Editing a minibinder against a Hymenobacter HPt domain-containing protein

The target was an HPt domain-containing protein from Hymenobacter, possibly a single domain of a longer chain. Its binding site was a largely helical surface, rich in leucine and interspersed with polar residues. The binder was a 66-residue miniprotein with three helices.

Target sequence: MKQPNAPQSGADLLAGTVHALQGGLTSLPLSTAHTNIDTWQETLQQSGIPELQDIDRELGNLQSLLSDANGIDGEAVGQSLDILGTQTLQAAAHATPDAQTALRALGDLLLQHGAKLK

Starting binder sequence: SAFAELFRDIFKIMGLDEYADDFVKQFEEFFEKNADSDDRKEIIKEFIKEGLTLLLQSAIIYYILN

The predicted pose of the binder on its target:
């Protein structure tokens, strides 16, 4: 399959994400989100970087928790956010100095929300 | 809701502050509109699933790859 449509820059990634989220709130399907999720999962898996592969796996677990037919289990989702937060902090160590600050803030945020959901 | 706050805070980390407050407002209206029946609650769950996954992927990949 030919799939050349990965975002080409950070600005393209952010624009696509905002567009998909806004569309989903106005009753449009999140079809763009499905395409981007598949593309980014491939990117994480093909990176060969263990930290990114761990993050990809936990994002899949989070998707499963949010798909539970019995409703969303806040404690389980909170635990998944704790794991993602820790993984994000670990990944930050490998980023450029400017990105480390943002990734640490994101990691800390995920830990805070994980604790709130329990 | 707790998910609205999570979306808002991630938007703020990504430098998308101008969208954060409007998103929270729209998400809470979306939630209230769709919370009245079991069929519509599935729309909410699907949005949280796909939207949160996409936003988290975007945030993490944006900063790691930039």
């Amino acid at each position: 399959m030919k799939q050349p449509n990965a975002p080409q820059s950070g600005a393209d990634l952010l624009a696509g994400t905002v567009h998909a989220l806004q569309g989903g709130l106005t009753s449009l399907p999140l079809s763009t989100a499905h395409t981007n999720i598949d593309t980014w999962q491939e990117t994480l898996q093909q990176s060969g970087i263990p930290e990114l592969q761990d993050i990809d796996r936990e994002l899949g677990n989070l998707q499963s928790l949010l798909s539970d037919a019995n409703g969303i289990d806040g404690e389980a989702v909170g635990q998944s956010l704790d794991i993602l937060g820790t993984q994000t902090l670990q990944a930050a160590a490998h980023a450029t100095p400017d990105a480390q600050t943002a990734l640490r803030a994101l990691g800390d945020l995920l830990l805070q929300h994980g604790a709130k959901l329990k | 809701s707790a998910f609205a706050e999570l979306f808002r805070d991630i938007f703020k980390i990504m430098g998308l502050d101008e969208y954060a407050d409007d998103f929270v407002k729209q998400f809470e209206e979306f939630f209230e509109k769709n919370a009245d029946s079991d069929d519509r609650k599935e729309i909410i769950k699907e949005f949280i699933k796909e939207g949160l996954t996409l936003l988290l992927q975007s945030a993490i990949i944006y900063y790691i790859l930039n």

All structures and binding effects described here were computed by a prediction model, and none was measured in a laboratory. Each variant was made by editing the best binder so far, called the parent, and was compared with it.

1. E5Q with L56G was predicted to bind much worse, and no reliable complex emerged. In the parent, binder E5 on the first helix only grazed target H113, while binder L56 on the third lay against target L59 and L110. Glycine removes that hydrophobic side chain and tends to destabilize helices, making it the likelier cause, although the edits were not separated.

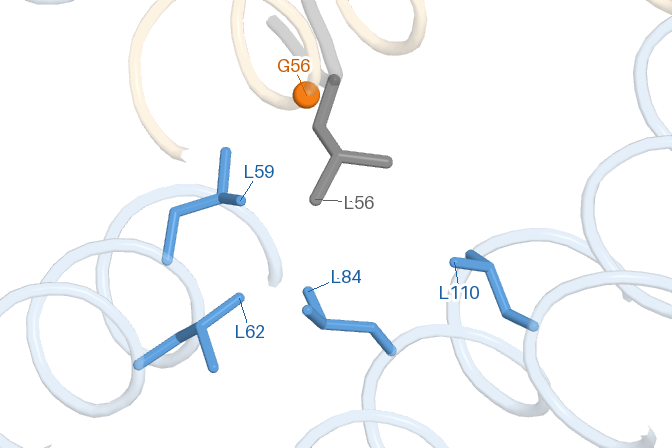
L56G near target L59, L62, L84 and L110, with the old side chain in gray, the new in orange and the target's residues in blue. Here and below, any dashes link polar atoms that lie close in one sampled model; the text counts only contacts that most of the models share.

2. K49E with Q57L left predicted binding about the same. On the third helix, binder E49 kept the lysine's contacts with target Q63 and L66 but lost its hydrogen bond to S67. Binder L57 stayed against target W40 and traded I37 for L59, while binder S58 lost its hydrogen bond to target T17. A hydrophobic gain may have offset the polar losses. The starting design remained the parent.

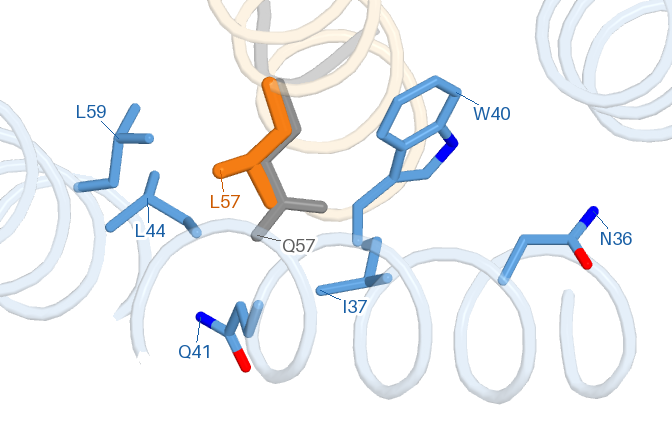
Q57L among target I37, W40, Q41, L44 and L59.

3. For L6R, E50R and Q57L together, the predicted effect was strongly negative. Binder L6 had rested against target H113, and binder E50 against target L30 and H34, but the variant could not be placed with confidence. Since Q57L had been tolerated in variant 2, suspicion fell on the long, positively charged arginines.

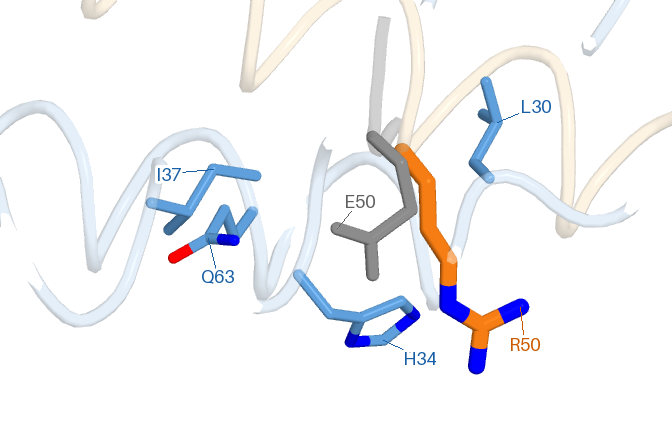
E50R near target L30, H34, I37 and Q63, with the variant laid onto the earlier design's pose.

4. Q26L with F47H was predicted to impair binding severely, leaving the binder's position uncertain. Binder Q26, on the second helix, had only brushed target L25. Binder F47, on the third, had filled a nonpolar patch formed by target L21, G24, L25 and L30. Histidine brings polar nitrogens that plausibly suit this patch poorly, though Q26L may have contributed.

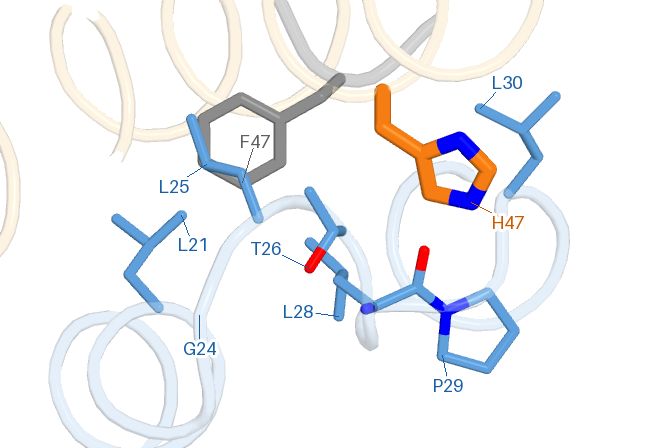
F47H beside target L21, G24, L25 and L30.

5. A2S with Y63F was predicted to bind better and became the parent. Binder S2, like the alanine before it, made only glancing contact with target H113 and L117. Near the end of the third helix, binder F63 kept the tyrosine's contacts with target A102 and L103. Dropping a hydroxyl may suit those nonpolar neighbors, but the unchanged contacts at these positions did not explain the gain.

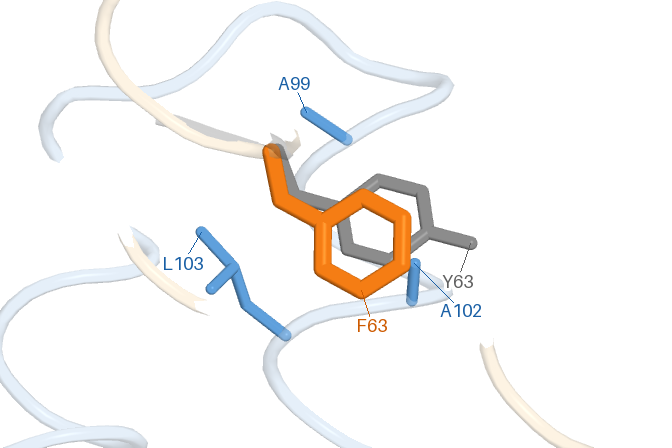
Y63F next to target A99, A102 and L103.

6. L6E with F11L was predicted to bind far worse and gave no trustworthy arrangement of the two chains. Both edits lay in the first helix, where binder L6 had met target H113 and binder F11 had met target L21. As in variant 3, a charge replaced L6, which suggested a preference for a nonpolar residue there. The smaller side chain at position 11 could also have mattered.

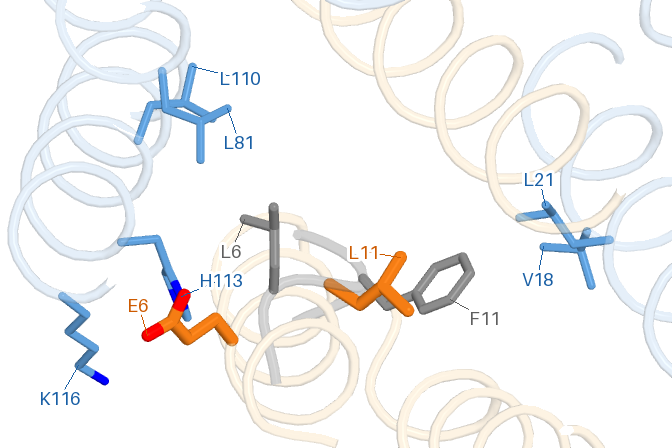
L6E and F11L near target V18, L21, L110 and H113, with the variant overlaid on the earlier design's pose.

7. The predicted effect of F47P with Y62W was negative. Binder P47 retained only target L25 from the phenylalanine's patch, and proline can also distort a helix. Binder W62 added target A11 to the tyrosine's contacts with G10 and L14, and binder L16 reached target V18. These gains apparently did not make up for the reduced packing, the lost hydrogen bond from binder S58 to target T17, and the loss of the parent's salt bridge between binder E5 and target K116.

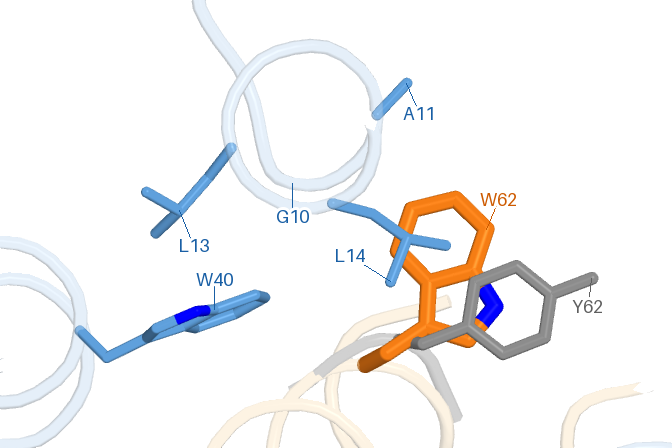
Y62W near target G10, A11, L13, L14 and W40.

8. Q26E, L54S and I61T were together predicted to impair binding greatly, and no dependable complex was found. Binder Q26 had been marginal to the interface. Binder L54, however, had nestled against target T17, A33 and I37, and binder I61 against target L13, W40 and L44. Making both smaller and more polar probably stripped too much hydrophobic surface from the third helix.

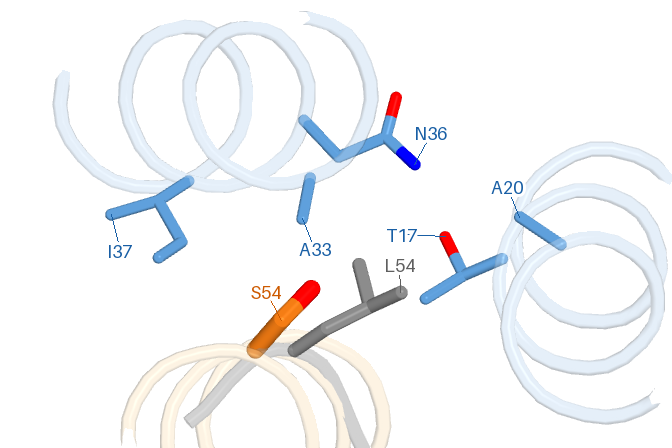
L54S among target T17, A20, A33, N36 and I37.

9. The variant carrying G51D, L56Y and I61L was predicted to bind much worse. Binder Y56 kept target L59 and L110, added L84 and L106, and formed a hydrogen bond to T88. Binder L61 exchanged target L13 for T43. Binder D51 pressed a charge against nonpolar target L21, which the glycine had scarcely reached. Elsewhere, binder F23 shifted from target L25 to L21, binder F27 lost L25, and the E5 salt bridge disappeared. The added bulk or charge may have displaced the binder, outweighing the new contacts.

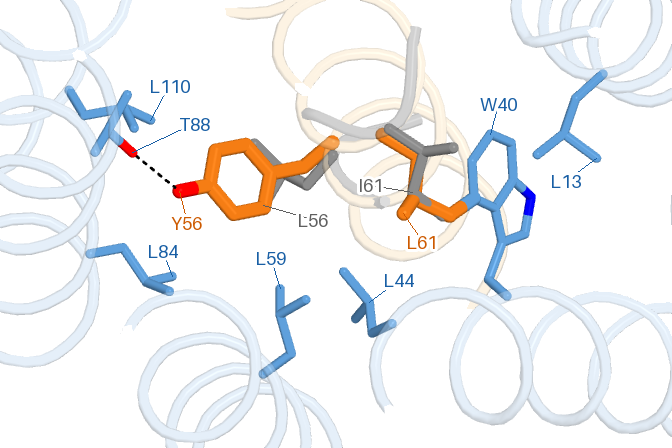
L56Y and I61L with target L13, W40, L44, L59, L84, T88 and L110.

10. For F3T with F47Y, the predicted effect was again strongly negative, with no credible placement of the binder. In the parent, binder F3 on the first helix had contacted target L66 and V77. Threonine removed that ring, while tyrosine brought a hydroxyl to the nonpolar patch around target L21 and L25. Either edit could have been responsible.

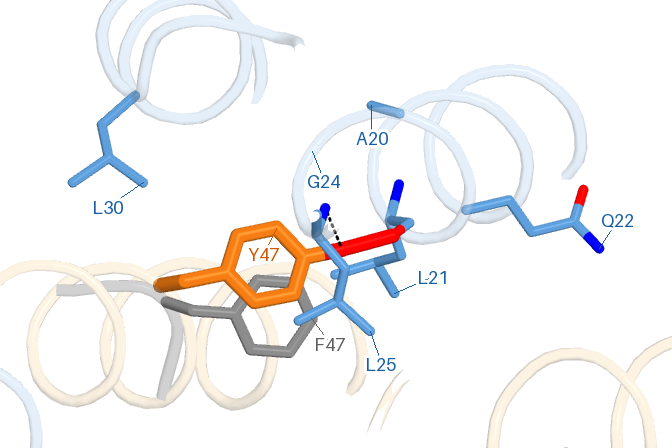
F47Y beside target L21, G24, L25 and L30.

11. K49R with Q57L was predicted to improve binding, and both edits were carried forward. Binder R49 kept the lysine's contacts with target Q63, L66 and S67, and added hydrogen bonds to S67 and the backbone of L66. Binder L57 reached target W40, Q41 and L44 as well as the glutamine's partners, I37 and L59, although binder I61 lost L44. Q57L had brought no net gain alongside K49E, so the benefit seemed to depend on pairing it with a hydrogen-bond donor at position 49, or on the arginine itself.

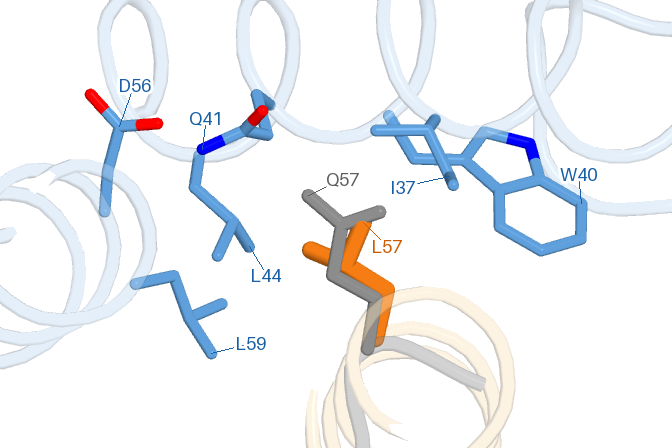
Q57L surrounded by target I37, W40, Q41, L44 and L59.

12. F30K with I61T was predicted to bind worse. On the second helix, binder K30 stayed against target L25 and formed a hydrogen bond to its backbone. Binder T61 kept target W40 but swapped L13 for L44, which binder L57 lost. Both edits replaced hydrophobic side chains with polar ones beside target leucines, a cost that the new bond apparently did not cover.

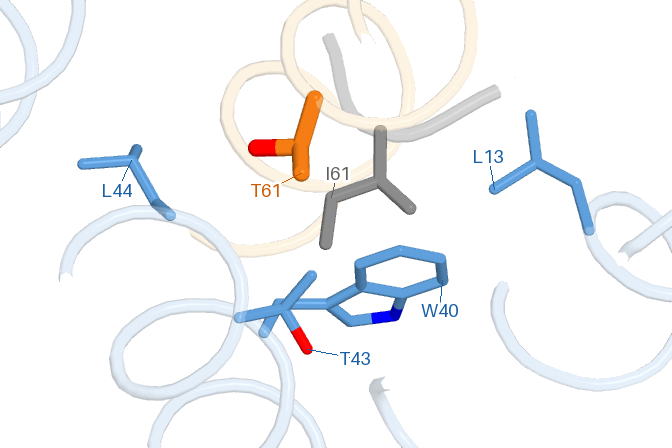
I61T near target L13, W40, T43 and L44.

13. F3I with E5F was predicted to impair binding. Binder F3 had by now settled against target I72, V77 and L117, whereas I3 made no consistent contact. Binder F5 gave up the glutamate's salt bridge with target K116 and only skimmed H113. Binder I10 also lost target L106, so the first helix appeared less well anchored overall.

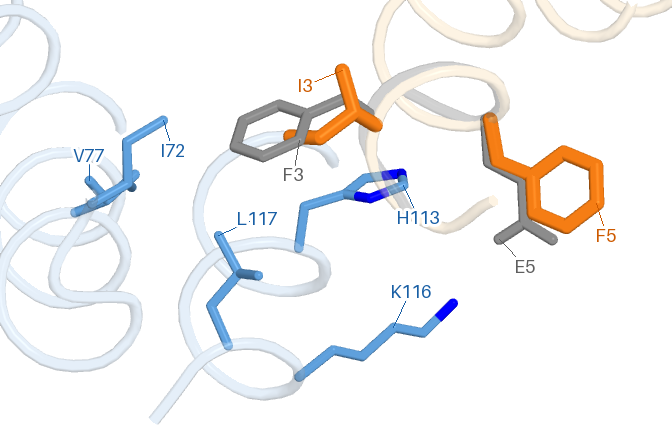
F3I and E5F near target I72, V77, H113, K116 and L117.

14. The combination of R49E, L56I and S58G had a large negative predicted effect. Binder E49 lost the arginine's hydrogen bonds and its contact with target Q63. Binder G58 lost the serine's bond to target T17 and lay only loosely near W40. Binder I56 kept target L59 and L110, so the missing polar anchors were the more visible cause, though isoleucine and glycine may also have weakened the helix.

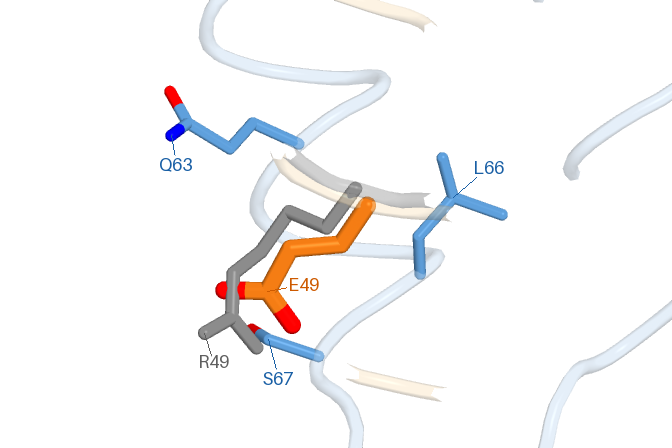
R49E beside target Q63, L66 and S67.

15. R49E, I61L and F63S together were predicted to bind worse. Binder E49 again lacked the hydrogen bonds, as expected of a carboxylate, which cannot donate one to a backbone carbonyl. Binder L61 kept target W40 but lost L13. Binder S63 kept only target L103, giving up the phenylalanine's contacts with A99 and A102. All three edits lost something, and their shares could not be separated.

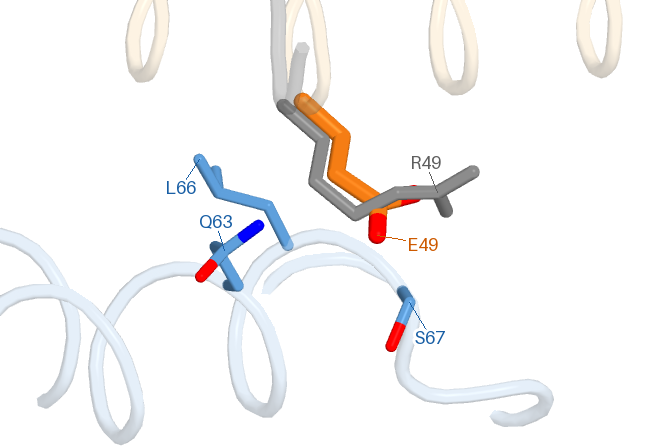
R49E with target Q63, L66 and S67.

16. I13V, I43E and K45R were predicted to improve binding and were carried forward. On the first helix, binder V13 kept the isoleucine's contacts with target A102, A105, L106 and L109. Binder position 43 had no stable target contact before or after. Binder K45 had formed a hydrogen bond to the backbone of target D68, and R45 extended this to the backbones of L66 and S67 while staying against I72. Arginine's broad donor group offered the clearest explanation, though it was not tested alone.

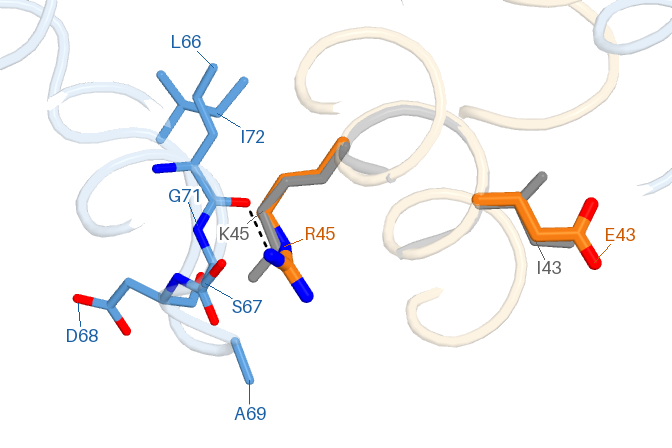
K45R and I43E, with target L66, S67, D68, A69 and I72.

Variant 16 was the best design overall. It carried A2S, I13V, I43E, K45R, K49R, Q57L and Y63F, had a confidently modelled interface, and was predicted to bind far better than the starting design.

Final binder sequence: SSFAELFRDIFKVMGLDEYADDFVKQFEEFFEKNADSDDRKEEIREFIREGLTLLLLSAIIYFILN

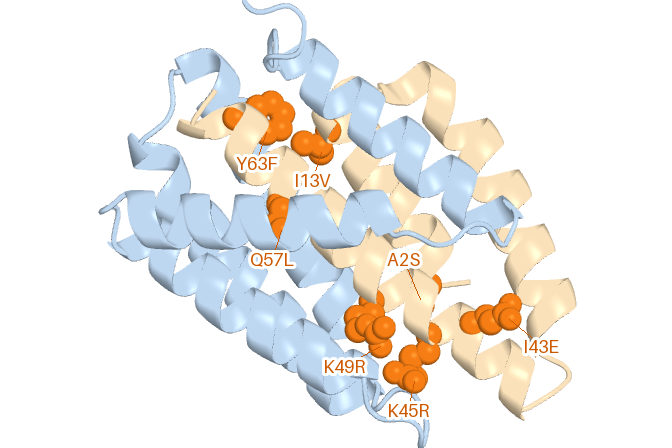
The whole final complex, with the target in pale blue, the binder in pale orange and side chains that differ from the start as orange spheres.

For this target, the predictions favored a hydrophobic third helix with polar anchors, though every inference came from edits made in groups. Binder F47 covered the patch around target L21 and L25, L54 and L57 met target I37 and W40, and L56 met target L59 and L110. Binder I61 lay against target L13 and W40, and F63 against target A102 and L103. Among polar residues, the predictions favored arginines at binder positions 45 and 49, donating hydrogen bonds around target L66 to D68, and retention of S58 beside target T17.

On the other helices, they favored keeping binder F3, L6, F11 and F30 as nonpolar contacts, and E5 opposite target K116. They argued against glutamate in place of R49, glycine within the third helix, replacing F47 or L56, and putting charged or small polar side chains into the hydrophobic face.